Substitutions in a minibinder against Inclusion body protein from Azospirillum

The target is Inclusion body protein from Azospirillum, possibly a single domain of it.

Target sequence: MPQTKKTAMTALPSPIDVLLVVDTDALLERVSKQDTTLENPMVVEPGLTFTIVRKRHGDPTRSTAGLRLTCEAGAELRLRMVGLGGYGQEYVLPYAINPLGKKQKALAFRKVKNLSVHSPLPDPQALEKPEFQKVNQFFWSGRVGREGRAEFEVLFMLADRGGSVRGYCRLPTAFTFASPGEGDGAAGKGTAGGGTEGASGDGGAENG

Starting minibinder: MKEKYLIVIFRFKYKGKDKYEVFPLKVDEDKEANLLSQEVLNEEELEEFLKENAKDYIIIYITDDD

Co-folded model of the target and the binder:
């Protein structure tokens, strides 16, 4: 029963969430052994970070070399950064995202946004009755413009819970964007196993 | 030193129902993060997964809003 597919495609795409995870324990040790400043941050090595995205957009990788993302142009990209120590957000505070290299139109970060959400506290013992609290989620909002590679760097502070800055870091990285239909050969081959099998590649995610 | 376990959870809607794409990772002290599995779960399956795995995990919960 073919419903009107036009209606499904007129909705704005859901935001694309990208999570950058950094090994803050390793970074804190390294950054504490040298002087860093906002102007002279320590460069983060590729082995200390990885990314997580939903499978419909790409595979998780352990690399600053580049995340390949499948998404529609015009989608909002939300970049969050967390550390593996403590509660994450208390350790890693992005303060700038700068483009690198030549101008490109694949991704333009605009501003930090603050989103207040009702989130269950992560507690396995209370999953049947989570305590919902308002929490602030800070993320850098960007707009996906067109296919291509966007090179940029994320500048961030490493801070403790009391607000003391322990150091400054710079993470160069790149995202490469491809539209779902534009990778025709890849789309045909990339979806050969899951394209029409109810699961359409990942069963749960379509426009998410 | 100690191994760390991380669970990243993306909540999203699929055909009007909540679904959770779950990424459990093991992070070695000075090696790379290893993705242990990747599954899409409903709420009951997520609850069971967390009961079995969450005692030493850092849990990161992400929703695409509304």
């Amino acid at each position: 029963m073919p419903q009107t597919k036009k209606t499904a495609m007129t909705a704005l795409p859901s935001p694309i969430d990208v999570l950058l995870v950094v090994d803050t324990d390793a970074l804190l040790e390294r950054v504490s052994k040298q002087d860093t400043t906002l102007e002279n941050p320590m460069v983060v090595e590729p082995g200390l970070t990885f990314t997580i995205v939903r499978k419909r957009h790409g595979d998780p990788t352990r690399s600053t070399a580049g995340l390949r993302l499948t998404c529609e142009a015009g989608a909002e990209l939300r970049l969050r950064m967390v550390g593996l120590g403590g509660y994450g957000q208390e350790y890693v505070l992005p303060y700038a995202i700068n483009p690198l290299g030549k101008k490109q139109k694949a991704l333009a970060f605009r501003k930090v946004k603050n989103l207040s959400v009702h989130s269950p506290l992560p507690d396995p013992q209370a999953l049947e009755k989570p305590e919902f609290q308002k929490v602030n989620q800070f993320f850098w909002s960007g707009r996906v413009g067109r296919e291509g590679r966007a090179e940029f760097e994320v500048l961030f502070m490493l801070a403790d819970r009391g607000g003391s800055v322990r150091g400054y870091c710079r993470l160069p990285t790149a995202f490469t964007f491809a539209s779902p239909g534009e990778g025709d050969g890849a789309a045909g081959k990339g979806t050969a196993g899951g394209g029409t099998e109810g699961a359409s590649g990942d069963g749960g995610a379509e426009n998410g | 030193m100690k191994e760390k376990y991380l669970i990243v959870i993306f909540r999203f809607k699929y055909k009007g129902k909540d679904k959770y794409e779950v990424f459990p990772l093991k992070v070695d002290e000075d090696k790379e993060a290893n993705l242990l599995s990747q599954e899409v779960l409903n709420e009951e399956e997520l609850e069971e997964f967390l009961k079995e795995n969450a005692k030493d995990y850092i849990i990161i919960y992400i929703t695409d809003d509304d």

All structures, contacts and binding effects below are computed, not measured: each effect is a call based on how a structure prediction model judged the interface.

The first design put K31R + Q38W into the starting binder, which served as the first template. K31, on the third strand, came only marginally near the target's R62, another positive residue. Q38, in the loop after that strand, lay against the target's K55. Computed binding went up, and both substitutions were carried into the template. In a somewhat shifted pose, R31 formed a salt bridge with the target's D23 and lay against L48, although it also sat near the like-charged R30. W38 stayed on the target's K55, probably covering more of it with its large ring. The two changes came together, so the gain can't be assigned to either.

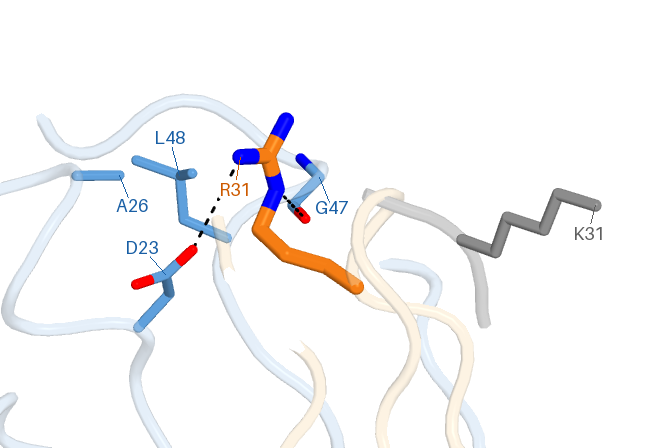
Close-up of K31R, with the old side chain gray, the new one orange and the target's D23, A26, G47 and L48 blue; the old binder is laid onto the new pose. These views use one predicted model apiece and draw its polar contacts as dashes; only those that persist from model to model count as bonds in the text.

Next came Y14->E, near the end of the first strand. In the template Y14 rested on the target's A199. Predicted binding was essentially unchanged, so the template stayed as it was. E14 had no steady contact with the target, which suggests that the tyrosine's contact had been worth little.

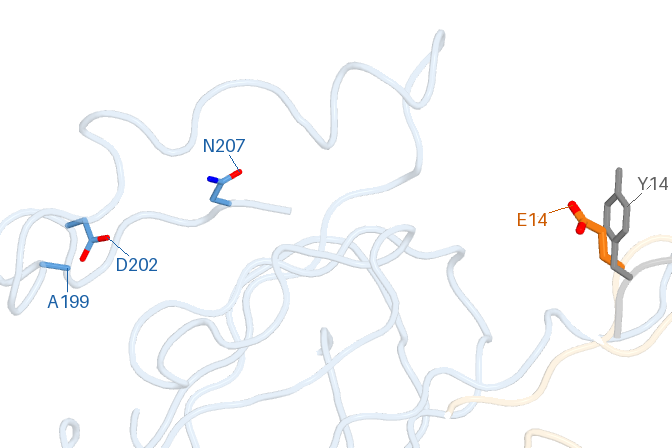
Close-up of Y14->E, with the target's A199, D202 and N207.

T63->P changed the loop after the last strand. T63 made a hydrogen bond from its backbone to the target's R80 and packed on V117. The substitution was predicted to improve binding, and P63 joined the template. That backbone hydrogen bond was gone, but P63 now packed on the target's L115, V117 and Q137, and the binder's D65 gained a salt bridge with R78. The wider nonpolar contact probably outweighed the lost hydrogen bond.

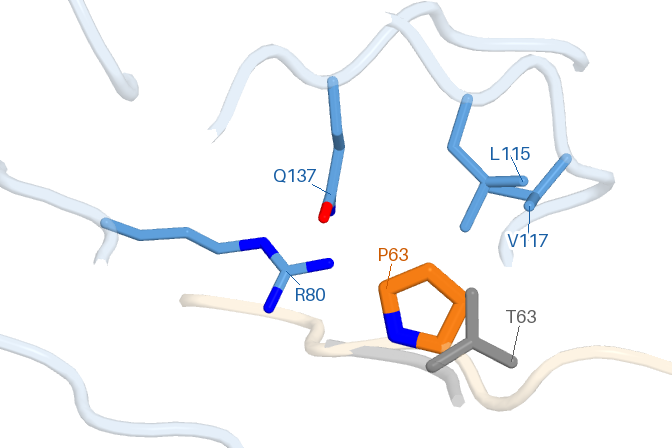
Close-up of T63->P, with the target's R80, L115, V117 and Q137.

F10Y + D30Q followed. F10, on the first strand, packed on the target's D17, I52, V53 and R54, while D30, in a loop, only grazed R62. Together they were predicted to impair binding, and the template was kept. The contacts don't explain this: Y10 kept all of the packing and added side-chain hydrogen bonds to the backbone of D17 and I52, and Q30 gained a backbone hydrogen bond to R62. Nor does the pair show which substitution did the harm.

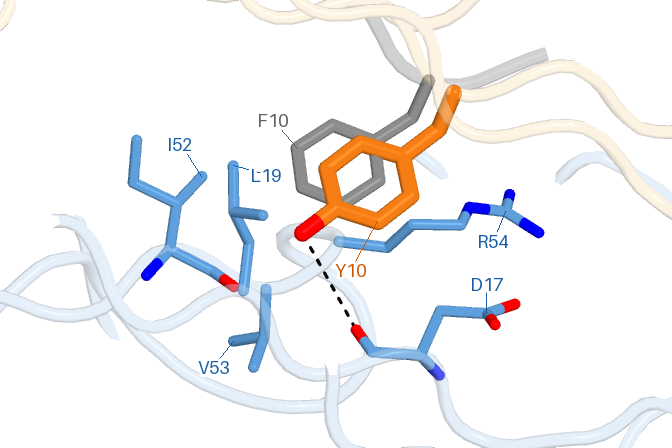
Close-up of F10->Y, with the target's D17, L19, I52, V53 and R54.

E21D + R31Y changed two charged residues. E21, on the second strand, formed a salt bridge with the target's R54, and its side chain also hydrogen-bonded to the backbone of K55. R31 held its salt bridge with D23, packed on L48 and made a backbone hydrogen bond to R62. Computed binding went down sharply, and neither substitution was kept. The model could not place this binder reliably, so there are no new contacts to read. Aspartate is shorter than glutamate and may not have reached as well, but R31->Y could equally be to blame.

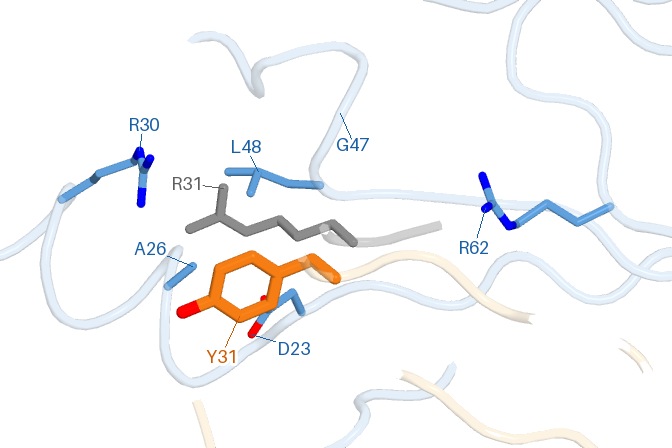
Close-up of R31->Y, with the target's D23, A26, R30, G47, L48 and R62.

L6->R was on the first strand, where L6 packed on the target's L84. It was predicted to diminish binding by a wide margin, and L6 stayed. R6 still touched L84 and formed side-chain hydrogen bonds to the backbone of G83 and G85, but the pose moved. K4 lost its packing on L84, F23 its contact with R54, and V27 its contact with F50. A likely reason is that a charged side chain is costly to bury in a greasy spot.

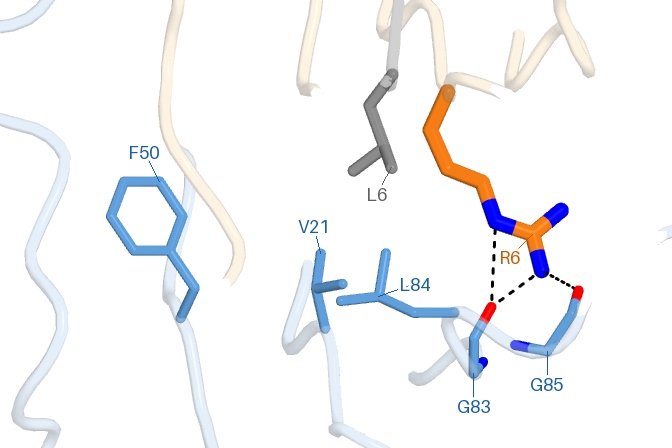
Close-up of L6->R, with the target's V21, F50, G83, L84 and G85.

R31->N tested position 31 alone, replacing the arginine that had its salt bridge with the target's D23. Computed binding held steady, and the template kept R31. N31 hydrogen-bonded to D23 and to the backbone of G47, while the packing on L48 and the backbone hydrogen bond to R62 were lost. A neutral polar side chain seems able to satisfy D23 about as well as a charged one.

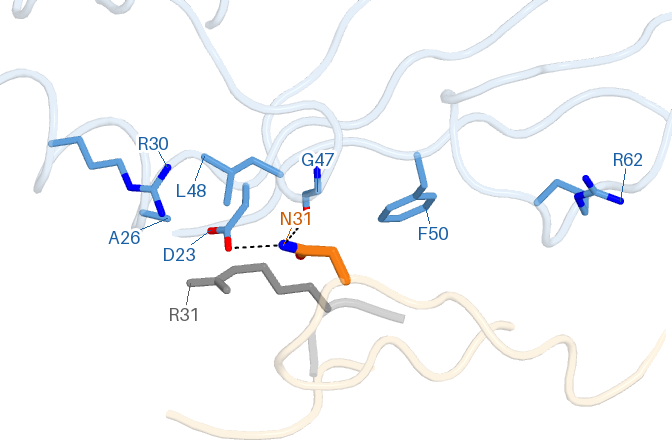
Close-up of R31->N, with the target's D23, A26, R30, G47, L48, F50 and R62.

E32S + Y61F paired a third-strand residue with one on the last strand. E32 lay against the target's R62. Y61 packed on S119, P120 and L121, and its backbone hydrogen-bonded to Q137. The predicted effect was negligible, and the template did not change. S32 hardly reached R62, but F61 kept P120 and the backbone hydrogen bond. The aromatic ring probably matters more here than the hydroxyl.

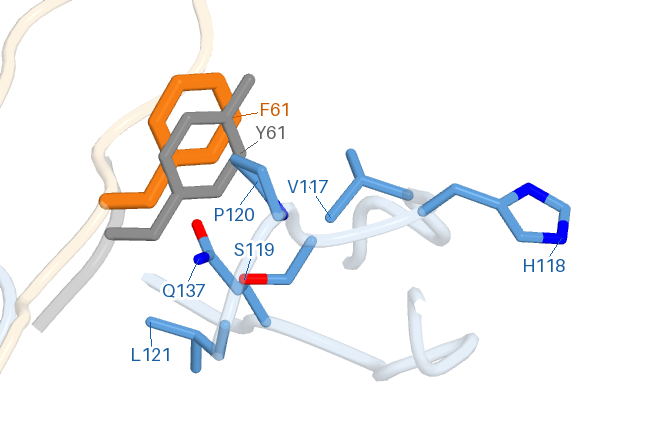
Close-up of Y61->F, with the target's V117, H118, S119, P120, L121 and Q137.

In F12L + Y20F, F12 sat on the first strand against the target's R54, and Y20 on the second strand against P120. The pair was predicted to impair binding, so both original residues stayed. L12 still touched R54, but F20 had no steady contact, and P63 lost its packing on L115 and Q137. Leucine lacks the flat ring that can stack on an arginine, which may be part of the cause, though the two substitutions weren't separated.

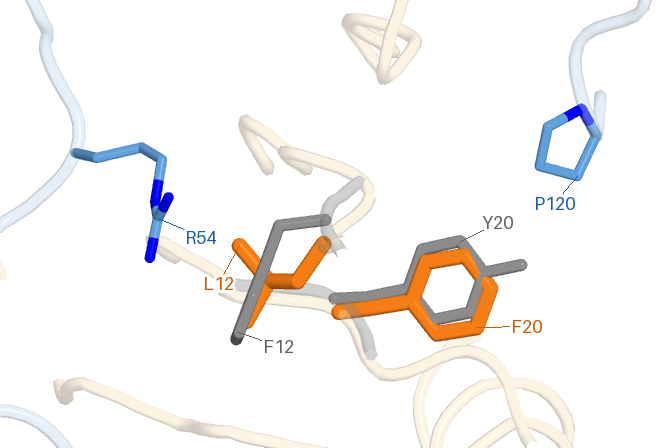
Close-up of F12->L and Y20->F, with the target's R54 and P120.

V8I + L35Q came next. V8, on the first strand, packed on the target's L19 and I52; L35, on the third strand, had no steady contact. Computed binding went down, and the template stood. I8 kept both of its partners, and Q35 only brushed P60. The binder's K51 and K55 picked up E128 and L127, while P63 again lost L115 and Q137. Isoleucine's extra bulk may have fitted poorly, but the L35->Q change could also be responsible.

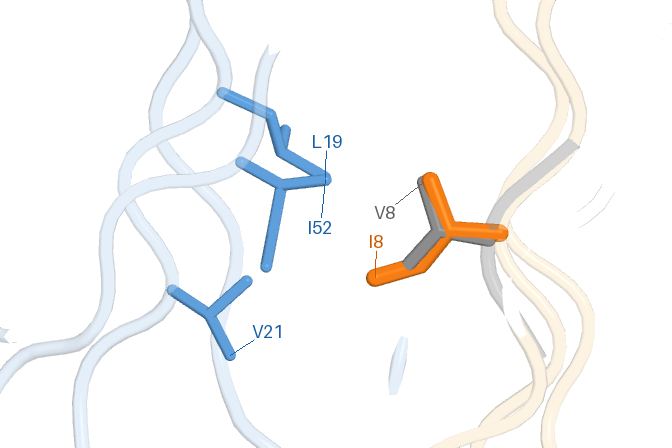
Close-up of V8->I, with the target's L19, V21 and I52.

K55->I changed a binder loop residue that had no steady contact with the target. It was predicted to impair binding severely, and the binder kept its lysine. No trustworthy pose came out, and the template's contacts don't explain why. One possibility is that an exposed greasy side chain disturbed the binder itself.

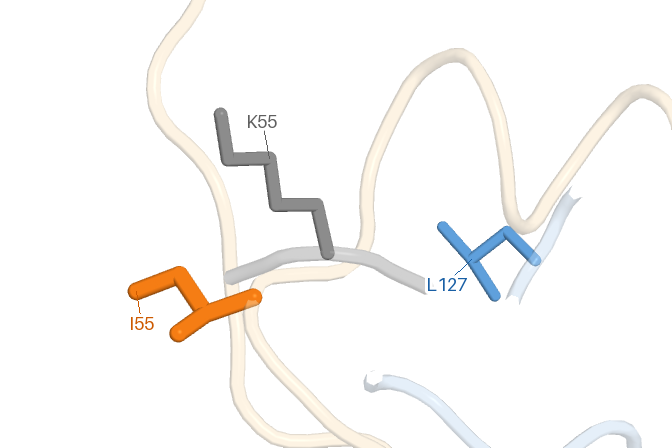
Close-up of K55->I, laid onto the earlier design's pose, with the target's L127.

L6K + Y61F returned to two positions already seen. L6 packed on the target's L84, and Y61 on S119, P120 and L121. Computed binding dropped far below the template's, and neither substitution was kept. K6 touched L84 and made side-chain hydrogen bonds to the backbone of G83 and L84. F61 kept S119, P120 and its backbone hydrogen bond to Q137. The pose shifted, costing K4 its packing on L84 and P63 its contact with L115. Since Y61->F had done no visible harm alongside E32->S, the buried charge at position 6 is the likelier culprit.

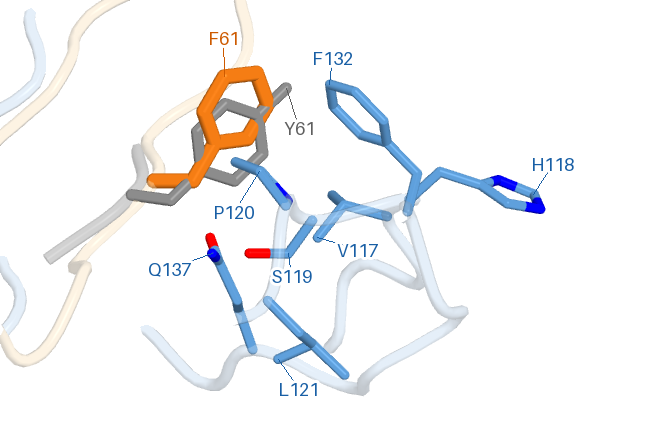
Close-up of Y61->F, with the target's V117, H118, S119, P120, L121, F132 and Q137.

A33L + I60F enlarged two nonpolar residues. A33, on the third strand, packed on the target's F50, and I60, on the last strand, on L19. The pair was predicted to boost binding, and both entered the template. L33 stayed on F50, while F60 reached L19, V21 and V82. The pose moved a little: K4 gained a side-chain hydrogen bond to the backbone of L84, while E32 lost R62 and Y61 lost S119. Larger side chains probably filled the greasy surface better, but their shares of the gain are unknown.

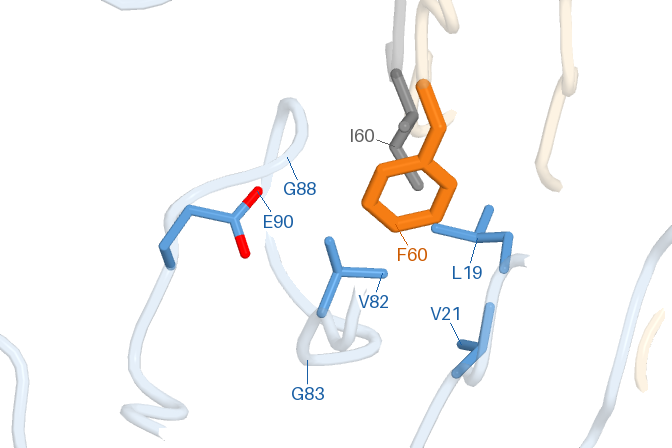
Close-up of I60->F, with the target's L19, V21, V82, G83, G88 and E90.

I9->R fell on the first strand, at a residue with no steady contact with the target. Predicted binding was much weaker, and I9 was retained. R9 packed on the target's D17 and hydrogen-bonded to its backbone, yet the pose shifted, and K4 lost both its salt bridge with D25 and its hydrogen bond to L84, while V8 lost L19. I9 probably belongs to the binder's own core, where a charge would be disruptive.

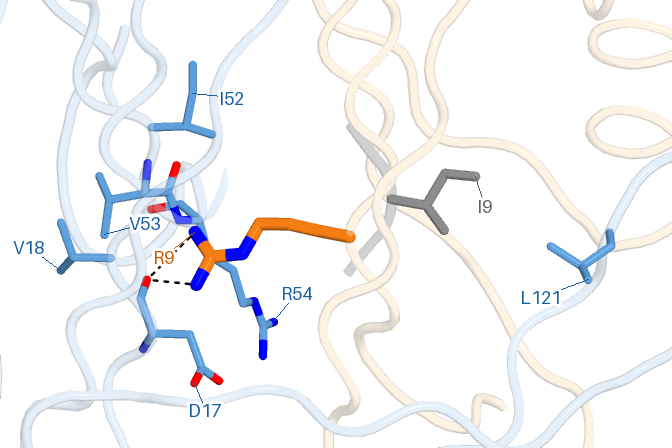
Close-up of I9->R, with the target's D17, V18, I52, V53, R54 and L121.

E21->Q tested position 21 alone, where E21 had its salt bridge with the target's R54 and a side-chain hydrogen bond to the backbone of K55. Computed binding went down steeply, so the glutamate stayed. Q21 kept the hydrogen bond and packed on K55, but the salt bridge was gone, the pose shifted, and K4 lost its hydrogen bond to L84. Glutamine is nearly the same size as glutamate, so the missing negative charge is the likely reason.

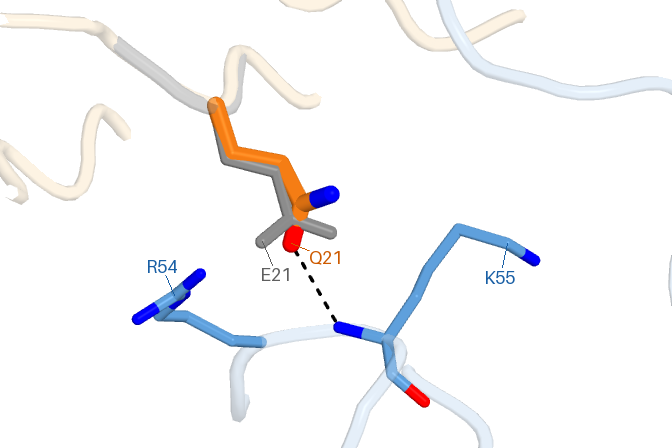
Close-up of E21->Q, with the target's R54 and K55; the old binder is laid onto the new pose.

L6Y + I62E changed two nonpolar positions. L6 packed on the target's L84, and I62, on the last strand, on D17, L19 and R80. Together they were predicted to diminish binding strongly, and the template was left alone. Y6 still packed on L84. E62 formed a salt bridge with R80 but sat close to the like-charged D17, a probable source of repulsion. In the shifted pose V8 lost L19, F10 lost V53, and K4 lost its hydrogen bond to L84. The two substitutions can't be told apart.

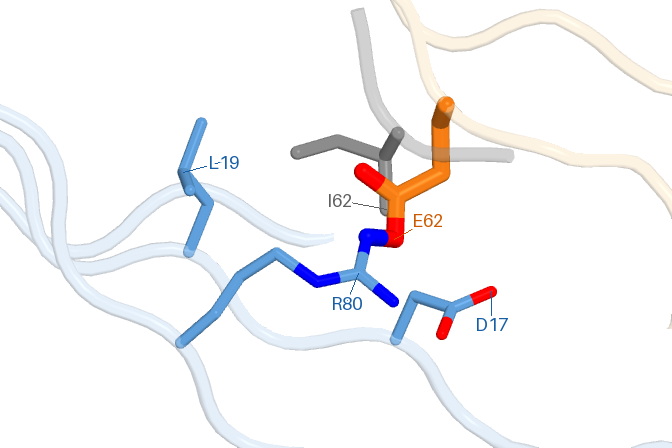
Close-up of I62->E, with the target's D17, L19 and R80.

W38->G removed the loop tryptophan that packed on the target's K55. It was predicted to impair binding badly, and W38 stayed. G38 made a backbone hydrogen bond to K55, but R31 lost L48, I58 lost L84, and P63 lost Q137 as the pose shifted. Glycine has no side chain to cover the lysine, which probably explains much of the loss.

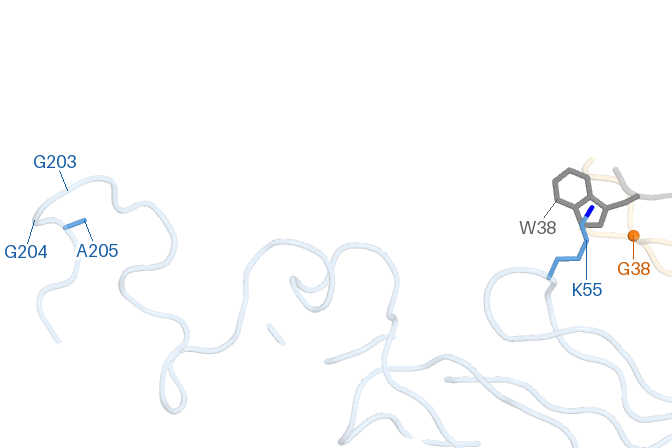
Close-up of W38->G, with the target's K55, G203, G204 and A205.

The overall best was therefore the starting binder with K31R, Q38W, T63P, A33L and I60F, and its computed binding was far stronger than the start's.

Final design: MKEKYLIVIFRFKYKGKDKYEVFPLKVDEDRELNLLSWEVLNEEELEEFLKENAKDYIIFYIPDDD

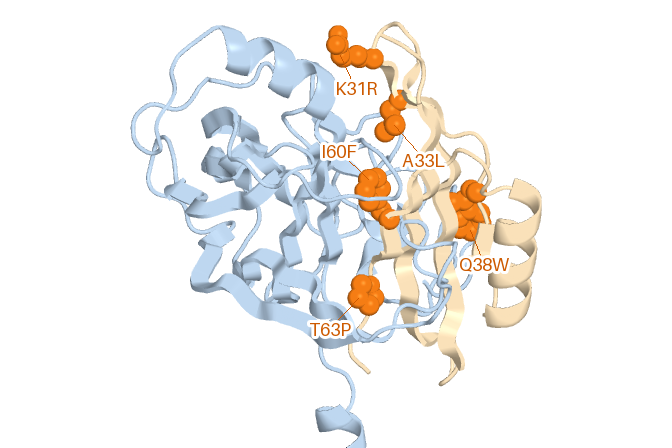
The whole final complex, with the target pale blue, the binder pale orange and the side chains that differ from the start shown as orange spheres.

What the predictions favor is a nonpolar binder face against the target's L19, V21, I52, V82 and L84, framed by well-placed charges. Position 6 wants to stay leucine: arginine alone failed badly in the model, as did lysine and tyrosine in pairs. Positions 8, 10 and 62 are best left nonpolar, though each was tested only alongside another substitution. Larger nonpolar residues at 33 and 60 helped as a pair. Position 63 favors proline, the clearest single gain. Position 21 needs glutamate facing the target's R54; losing its charge alone was very costly. Position 38 needs bulk over the target's K55, and tryptophan served well. Position 31 is more forgiving, since arginine and asparagine both suited D23, and position 14 tolerated glutamate. Things to avoid are charges within the nonpolar patch, even when they find new hydrogen bonds, and careless changes at I9 or the binder's K55, which mattered in the model without touching the target steadily.